Student: What surface does the binder cover?

Tutor: A patch of loops, strand edges and a short helix on a cupin type-2 domain-containing protein from Bacillota. All structures and binding effects here come from computation, not measurement.

Student: The binder is an antibody Fv, numbered sequentially along each chain.

Target: METFQLADKMVFSDKSLTKKIIYSDNSILVFVLNFKPGQVLPPHTHPGMVTIVQILQGTAIFTVDGKDTQLTSGQGLICQEKEMLSLQNSGDEDLSLYVTLSPGPENKIFAEEI

Starting design: VH: QVQLVQSGAEVKKPGASVKVSCKASGYNFTRSLIHWVRQAPGQGLEWIGKIDNKNDETHFNQKFEDRATLTVDRSTSTVYMELSSLRSEDTAVYYCAKVGLFGLAYWGQGTTVTVSS VL: DIQMTQSPSSLSASVGDRVTITCRTSGNIYIDLAWYQQKPGKAPKLLIYNAAYLQDAVPSRFSGSGSGTDYTLTISSLQPEDFATYYCQHYLELPFTFGGGTKVEIK

In silico complex, binder last:
Amino acid sequence: METFQLADKMVFSDKSLTKKIIYSDNSILVFVLNFKPGQVLPPHTHPGMVTIVQILQGTAIFTVDGKDTQLTSGQGLICQEKEMLSLQNSGDEDLSLYVTLSPGPENKIFAEEI
Amino acid sequence: QVQLVQSGAEVKKPGASVKVSCKASGYNFTRSLIHWVRQAPGQGLEWIGKIDNKNDETHFNQKFEDRATLTVDRSTSTVYMELSSLRSEDTAVYYCAKVGLFGLAYWGQGTTVTVSS
Amino acid sequence: DIQMTQSPSSLSASVGDRVTITCRTSGNIYIDLAWYQQKPGKAPKLLIYNAAYLQDAVPSRFSGSGSGTDYTLTISSLQPEDFATYYCQHYLELPFTFGGGTKVEIK
Repeated sequence: METFQLADKMVFSDKSLTKKIIYSDNSILVFVLNFKPGQVLPPHTHPGMVTIVQILQGTAIFTVDGKDTQLTSGQGLICQEKEMLSLQNSGDEDLSLYVTLSPGPENKIFAEEI
Repeated sequence: QVQLVQSGAEVKKPGASVKVSCKASGYNFTRSLIHWVRQAPGQGLEWIGKIDNKNDETHFNQKFEDRATLTVDRSTSTVYMELSSLRSEDTAVYYCAKVGLFGLAYWGQGTTVTVSS
Repeated sequence: DIQMTQSPSSLSASVGDRVTITCRTSGNIYIDLAWYQQKPGKAPKLLIYNAAYLQDAVPSRFSGSGSGTDYTLTISSLQPEDFATYYCQHYLELPFTFGGGTKVEIK
């Protein structure tokens, strides 16, 4: 059994967004993404995986296949494997996301801490 | 800052093995993977494989699957790439690398392996 | 395996020139494409990821575009330090593969 604290994963950098891993195996990948105002996650897909995002704090504009949606704390989205996802912290507060990918990525590129 | 520092140049005879080290620092080593890429003289880049530093899980380019081995020493934050049954065409510079946000953002300095009789 | 075809294999250019390098893939890689610069005796340096996004500390004269199977690296005004070999690379699936390289030489 392992425990974790979300506060330990909410780490911000002036240089870039951060990614802090909670758990990673072949069945699932879970991490927190953190954005200072103006930071962005570029467009990408998650081939072979479903992505679930929950906003822990702040407000994000998500773009999924060209469609913008604004979400704030307590809201989330589900992104299918072929959908092109990007997001930005366009507000003036810190943004933190709880992200789950299932199954875990074969190429492991998303399992890198940032 | 992320740094990858590799072991020094090696000269080997055909049929031998070589083991190249890659020591990582400046980040959470067990929350990361190390990729290996080689470059023969005057040629392009060729991906060899990767290892997950937490659980030793590996994946290889099929070309190297029978001859390449990747291992981790977590106590020294070091990954090793071993290539056996060396041939002259294995003469190359061998790099370790780490993914940044999406691409291979951090590279070791390279290790020259020369295979000659 | 996804194959990467770069063109041209080499080009000659002068300081200040606009340089365009192309990369075509054998299958759709969506935008899972990186560009690298390599100088003789040095490791590759990541310039661009996800087809169009600059790696930290990379000069803004570098830009990337494309999607699907066709990708382009552009250097808007070539500088003396930009004479190097450039590689594209996909990371959609394993194995990762690189293009054959484009050597940019001084004219």

The first design has light Y53W and L94S. Tyr53 rests on target Pro42 and Pro43, Leu94 on Glu106 and Asn107. Is the predicted association less stable?

Tutor: Yes, less stable. Trp53 keeps both prolines, but Ser94 has no lasting contact, so the shorter side chain is the likelier cause.

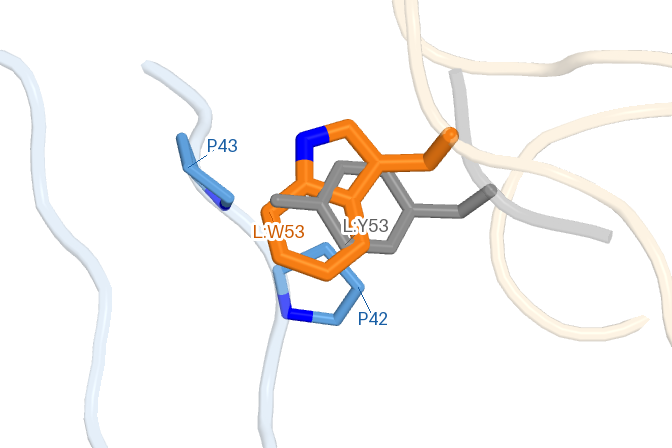
Light Y53W beside target Pro42 and Pro43, with the old side chain gray, the new orange and target residues blue. Here and below, any dashes link polar atoms that lie close in one sampled model; the description keeps to bonds found in a majority of the models.

Student: Heavy Phe102 touches target Leu41, Pro42, His44 and Phe110; light Tyr91 touches Ile109 and makes a backbone hydrogen bond to Asn107. True or false: heavy F102Y with light Y91V strengthens predicted binding.

Tutor: False; it gets far weaker, with no reliable placement. A hydroxyl may suit that largely nonpolar site poorly, or valine may be too short.

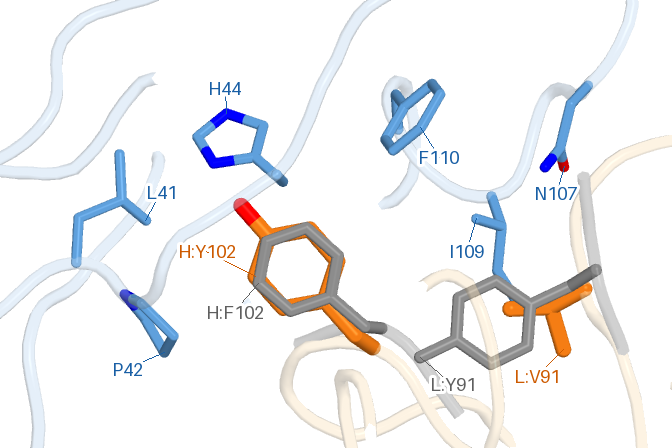
Heavy F102Y and light Y91V near target Leu41, His44 and Ile109.

Student: Could heavy F102M with light I31V and F96E tighten the modelled hold? Besides Phe102's contacts, Ile31 meets target Pro43 and Met84, and Phe96 meets Asn107.

Tutor: No, it is much looser, and the arrangement is uncertain. Losing two rings and possibly burying a charge could both contribute.

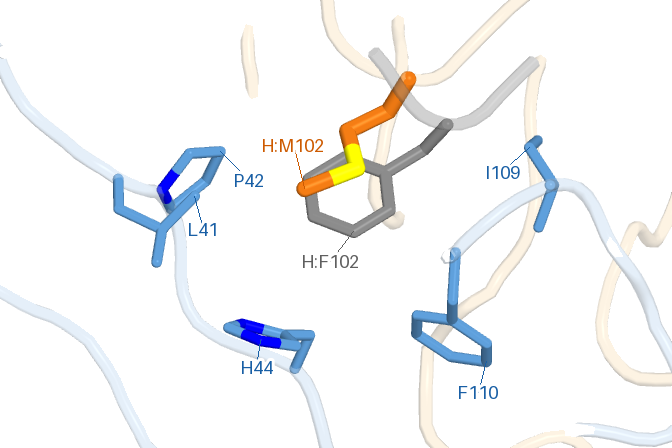
Heavy F102M near target Leu41, Pro42 and His44.

Student: Heavy Asn28 grazes target Glu113, heavy Ser32 hydrogen-bonds to Glu112, and light Asn50 to Pro43's backbone. Do heavy N28R and S32Y with light N50F compromise predicted binding?

Tutor: Yes, severely, leaving no trustworthy complex. Large rings probably substitute badly for small hydrogen-bonding side chains.

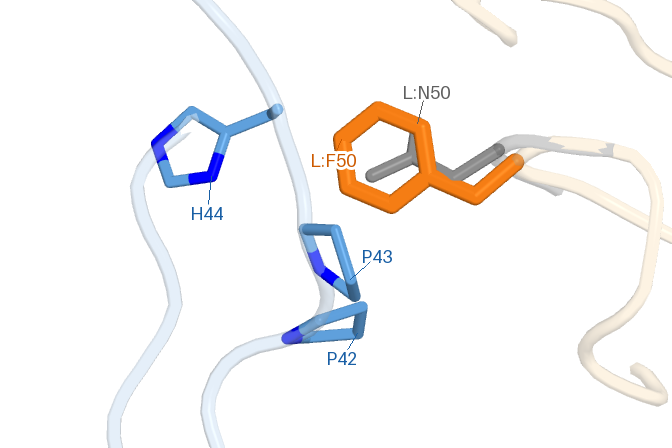
Light N50F beside target Pro42, Pro43 and His44.

Student: Does light L94Y, replacing the leucine against target Glu106 and Asn107, destabilize the computed association?

Tutor: No, it becomes more stable, making this the working design. Tyr94 lies against Asn107 and hydrogen-bonds to Lys108's backbone, plausibly because it combines reach with a hydroxyl. Heavy Arg31 gains a salt bridge to target Glu113, though heavy Glu57 loses its bridge to Lys108, and heavy Phe102 leaves Phe110.

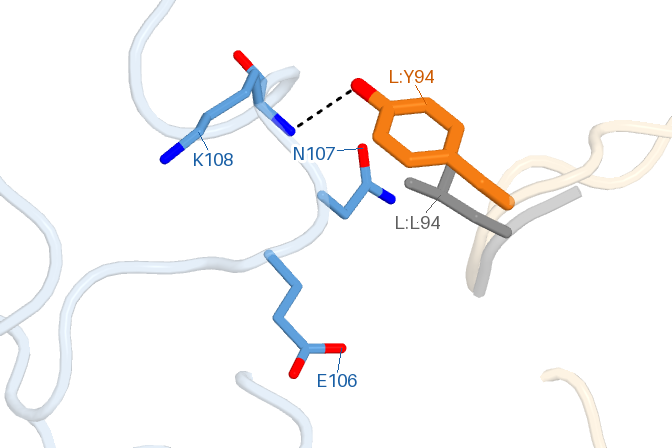
Light L94Y beside target Glu106, Asn107 and Lys108.

Student: Heavy Phe102 now touches target Leu41 and His44. True or false: F102I improves predicted binding.

Tutor: False; it weakens greatly, with no dependable placement. Isoleucine is hydrophobic too, so the site probably needs a broad, flat side chain.

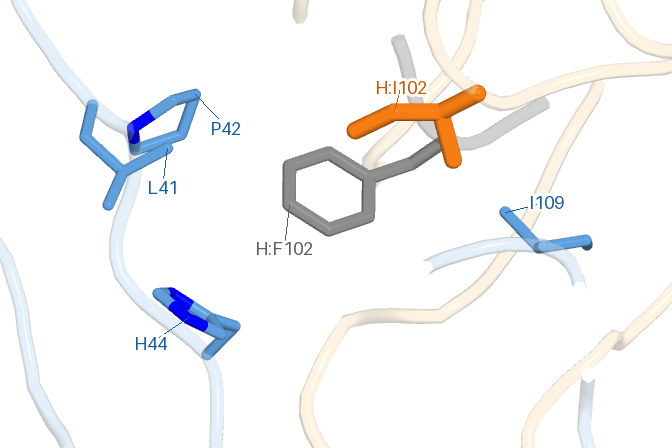
Heavy F102I near target Leu41, His44 and Ile109.

Student: Could light Y53T, removing the ring on target Pro42 and Pro43, give a tighter modelled hold?

Tutor: No, the hold stays similar, so Tyr53 remains. Threonine touches only Pro42, while heavy Asn28 and Leu101 gain contacts with target Glu113 and Ile114. The ring seems dispensable.

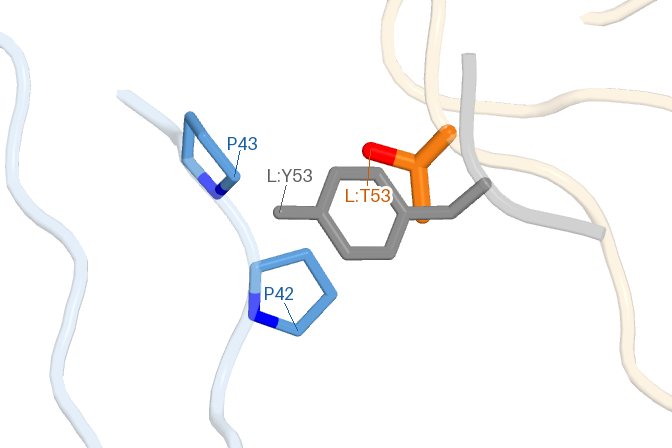
Light Y53T beside target Pro42 and Pro43.

Student: Heavy Leu101, in CDR-H3, nestles against target Leu17 and Pro42. Does L101Y compromise predicted binding?

Tutor: Yes, badly, and the complex becomes uncertain. A rigid ring with a polar tip may not fit there.

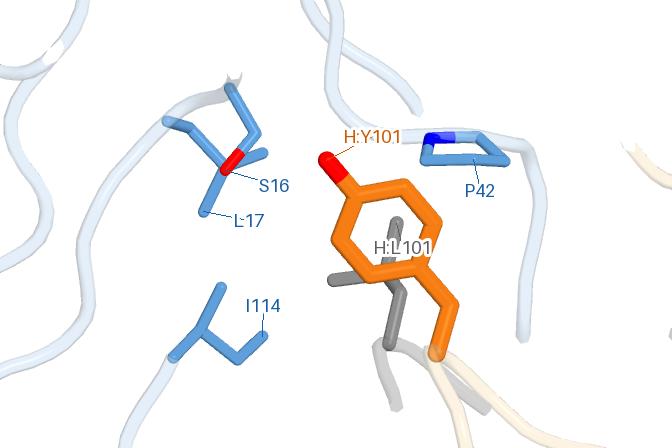
Heavy L101Y near target Leu17, Pro42 and Ile114.

Student: Does heavy L101M, at that same spot, make the computed association less stable?

Tutor: No, stability is about the same, and leucine stays. Methionine keeps both contacts, suggesting that a flexible, nonpolar chain fits.

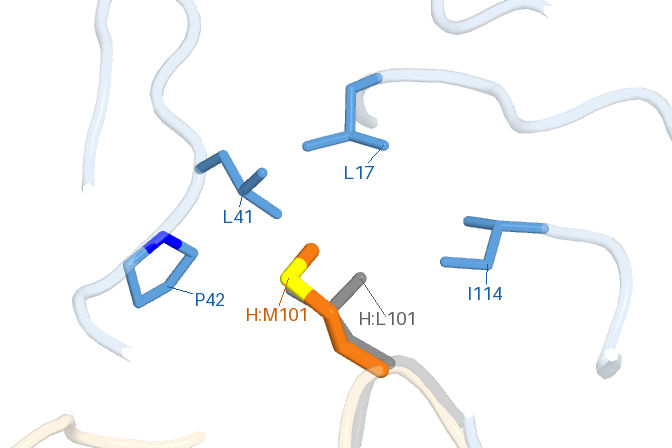
Heavy L101M near target Leu17, Pro42 and Ile114.

Student: True or false: light I31H with Y91L strengthens predicted binding. Ile31 touches target Pro43 and Met84; Tyr91 engages Asn107 and Ile109.

Tutor: False; it is essentially unchanged, so neither is kept. His31 only brushes its neighbors, but Leu91 preserves both interactions: a backbone hydrogen bond needs no ring. Gains and losses elsewhere may cancel.

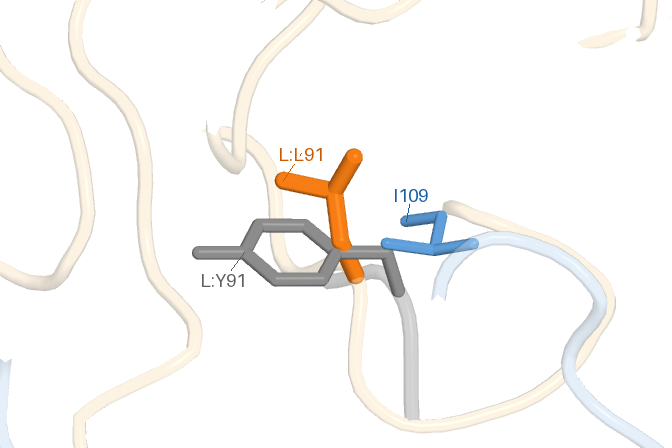
Light Y91L beside target Ile109.

Student: Could heavy L33N with F102W tighten the modelled hold? Leu33 touches target Lys108 and bonds to Glu112 through its backbone; Phe102 touches Leu41 and His44.

Tutor: Yes, it is tighter, and both join the working design. Trp102 spans Leu41, Pro42, His44 and Ile109. Asn33 keeps only the backbone bond, and heavy Asn28 gains a hydrogen bond to target Glu113. The larger ring plausibly fills the site better, though neither replacement appears alone.

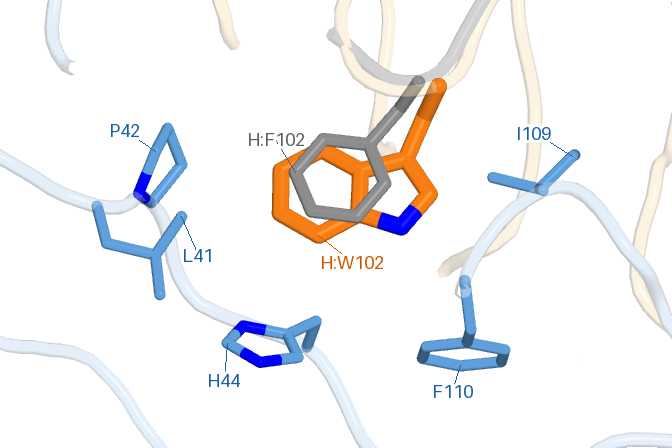
Heavy F102W near target Leu41, Pro42, His44 and Ile109.

Student: Heavy Arg31 touches target Ile21, binds Glu113 by salt bridge and backbone hydrogen bond, and sits near the like-charged Lys9. Heavy Leu104 and light Asp56 make no lasting contact. Do heavy R31Y and L104F with light D56T compromise predicted binding?

Tutor: Yes, greatly. Tyr31 keeps its backbone bond and packing with Glu113 but loses Ile21 and the salt bridge. The other two remain out of contact, so any effect of theirs is probably indirect.

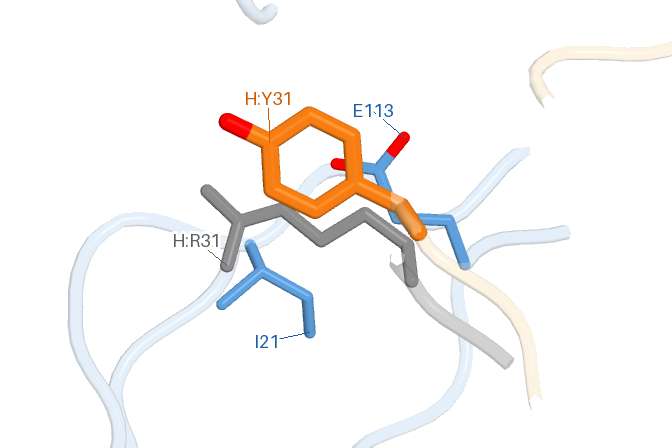
Heavy R31Y beside target Ile21 and Glu113.

Student: Do light Y53A, L92Y and Y94Q destabilize the computed association? Tyr53 covers target Pro42 and Pro43, Leu92 meets Pro47 and Asn107, and Tyr94 engages Asn107 and Lys108.

Tutor: Yes, sharply, with no credible arrangement. Since threonine is tolerated at 53, I suspect the two CDR-L3 replacements more.

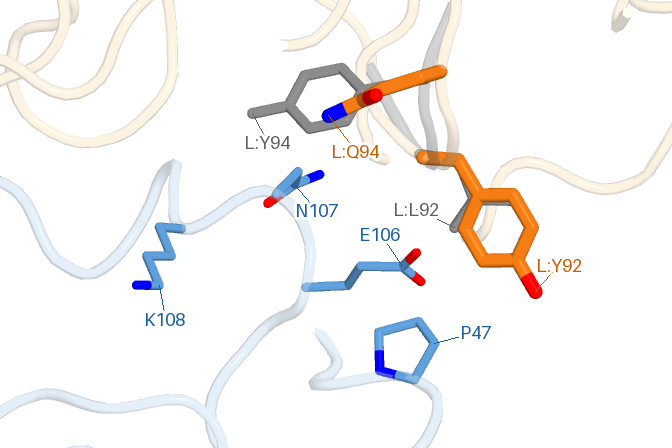
Light L92Y and Y94Q near target Pro47, Asn107 and Lys108.

Student: True or false: just heavy R31Y and L104F strengthen predicted binding. Again, Arg31 engages target Ile21 and Glu113, and Leu104 nothing steadily.

Tutor: False; it gets far weaker, even without D56T. Tyr31 touches both residues without the salt bridge, and heavy Ser32 loses its bond to target Glu112. Phe104, still out of contact, might distort CDR-H3, but either replacement could be responsible.

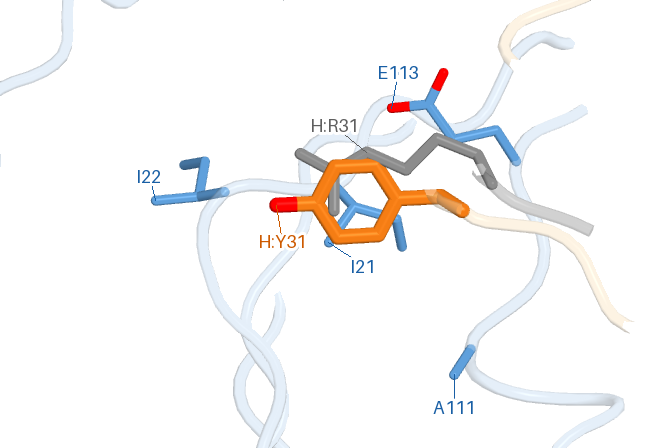
Heavy R31Y near target Ile21 and Glu113.

Student: Could heavy S32V with light Y53E and Y94L tighten the modelled hold? Ser32 bonds to target Glu112, Tyr53 covers the prolines, and Tyr94 engages Asn107 and Lys108.

Tutor: No, it is far looser. Val32 loses contact, Glu53 reaches only Pro42, and Leu94 merely skims Glu106 and Asn107. Target Glu112 also loses its bonds to heavy Asn33 and Lys98, gaining one to His35. Disrupting that polar network is probably costly, as is undoing Tyr94.

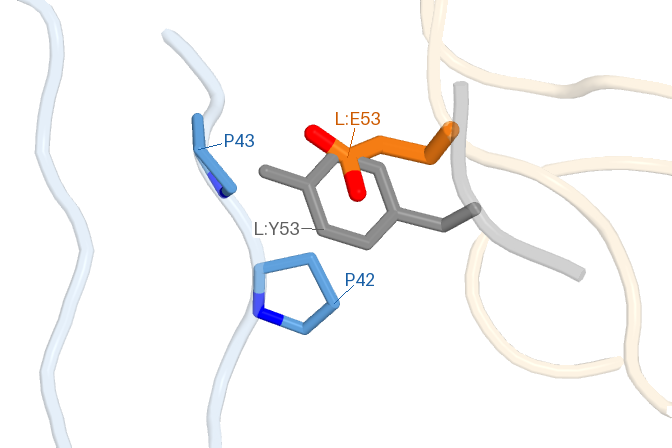
Light Y53E beside target Pro42 and Pro43.

Student: Do heavy N33Y with light E93L and F96Y compromise predicted binding? Asn33's backbone bonds to target Glu112, Glu93 grazes Asn107, and Phe96 touches Asn107 and Ile109.

Tutor: Yes, heavily, and the binder's position is unresolved. The tyrosines may crowd the target's short helix, but no contacts confirm that.

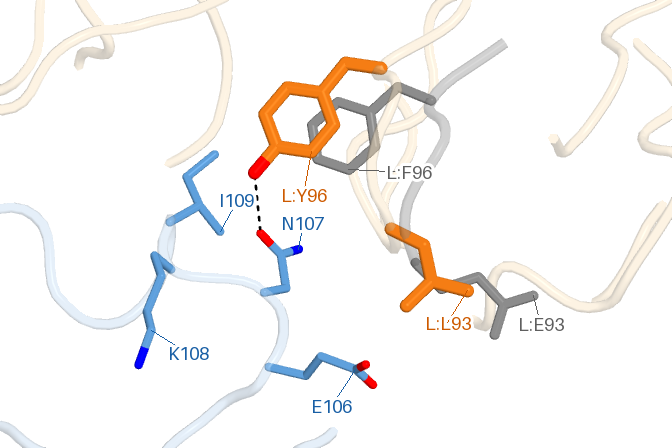
Light F96Y and E93L near target Asn107 and Ile109.

Student: Do heavy K50G, V99Y and W102H make the computed association less stable? Lys50 brushes target Lys108, Val99 touches Ile109 and Glu112, and Trp102 spans Leu41, Pro42, His44 and Ile109.

Tutor: Yes, much less, with no convincing placement. Histidine offers less nonpolar surface, and tyrosine may overfill valine's space.

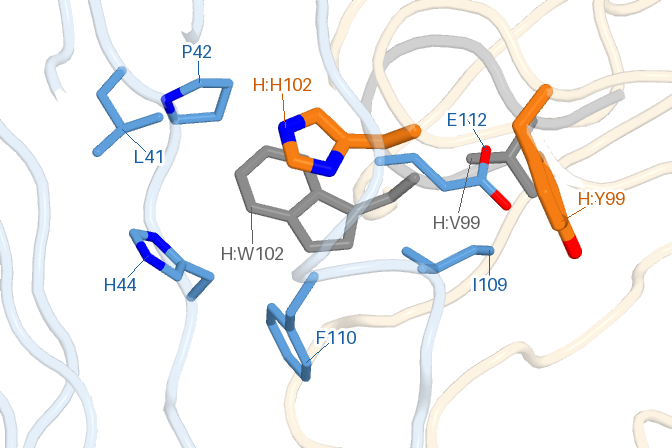
Heavy W102H and V99Y near target His44, Ile109 and Glu112.

Student: True or false: heavy R31Y with light Y49F and D56T strengthens predicted binding. Arg31 engages target Ile21 and Glu113, framework Tyr49 touches Pro42, and Asp56 has no steady partner.

Tutor: True, it improves, and all three are kept. Tyr31 retains Ile21 and Glu113, giving up the salt bridge but also the like charge near Lys9. Phe49 still touches Pro42, Thr56 remains free, and light Phe96 loses target Asn107. These contacts don't clearly explain the gain. Both unfavorable R31Y designs contain L104F, making it the likely problem, although Y49F could be compensating here.

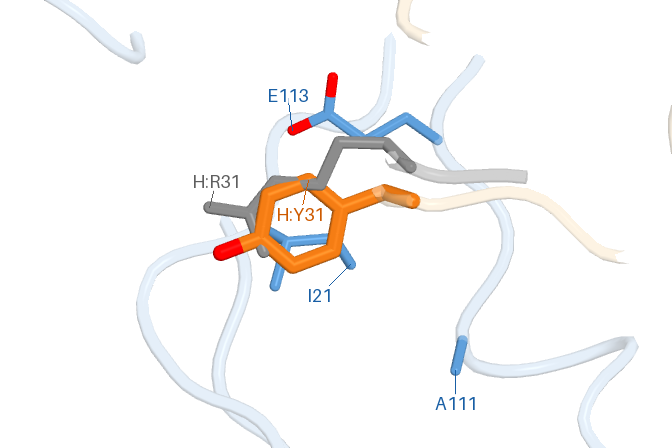
Heavy R31Y near target Ile21, Ala111 and Glu113.

Student: Which design is best overall?

Tutor: This one, with heavy R31Y, L33N and F102W and light Y49F, D56T and L94Y. Its modelled interface is confident, and its predicted binding far exceeds the start's.

Final design: VH: QVQLVQSGAEVKKPGASVKVSCKASGYNFTYSNIHWVRQAPGQGLEWIGKIDNKNDETHFNQKFEDRATLTVDRSTSTVYMELSSLRSEDTAVYYCAKVGLWGLAYWGQGTTVTVSS VL: DIQMTQSPSSLSASVGDRVTITCRTSGNIYIDLAWYQQKPGKAPKLLIFNAAYLQTAVPSRFSGSGSGTDYTLTISSLQPEDFATYYCQHYLEYPFTFGGGTKVEIK

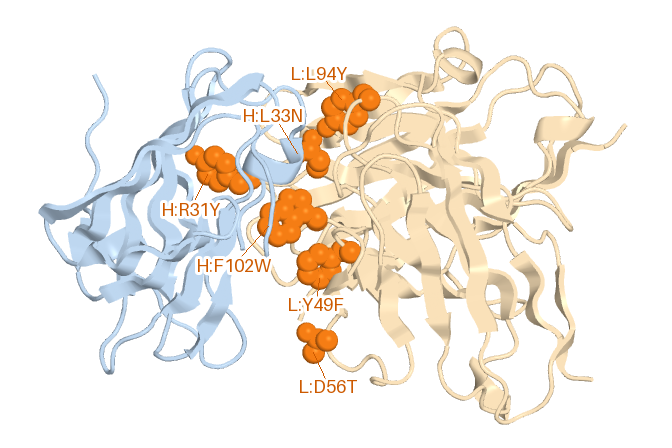
The final complex, with target pale blue, binder pale orange and changed side chains as orange spheres.

Student: So what does this target want?

Tutor: The predictions favor a large aromatic at heavy 102 against target Leu41, Pro42, His44 and Ile109, with leucine or methionine at heavy 101. They favor tyrosine at light 94, reaching target Lys108's backbone, and heavy Ser32, the Asn33 backbone and Lys98 bonding to target Glu112. Tyrosine at heavy 31 can cover target Ile21 and Glu113, while light 53 and 91 tolerate some smaller side chains.

They disfavor isoleucine at heavy 102 and tyrosine at heavy 101. Less certainly, because the evidence comes from combined replacements, they disfavor phenylalanine at heavy 104 and losing the small hydrogen-bonding side chains at heavy 32 and light 50.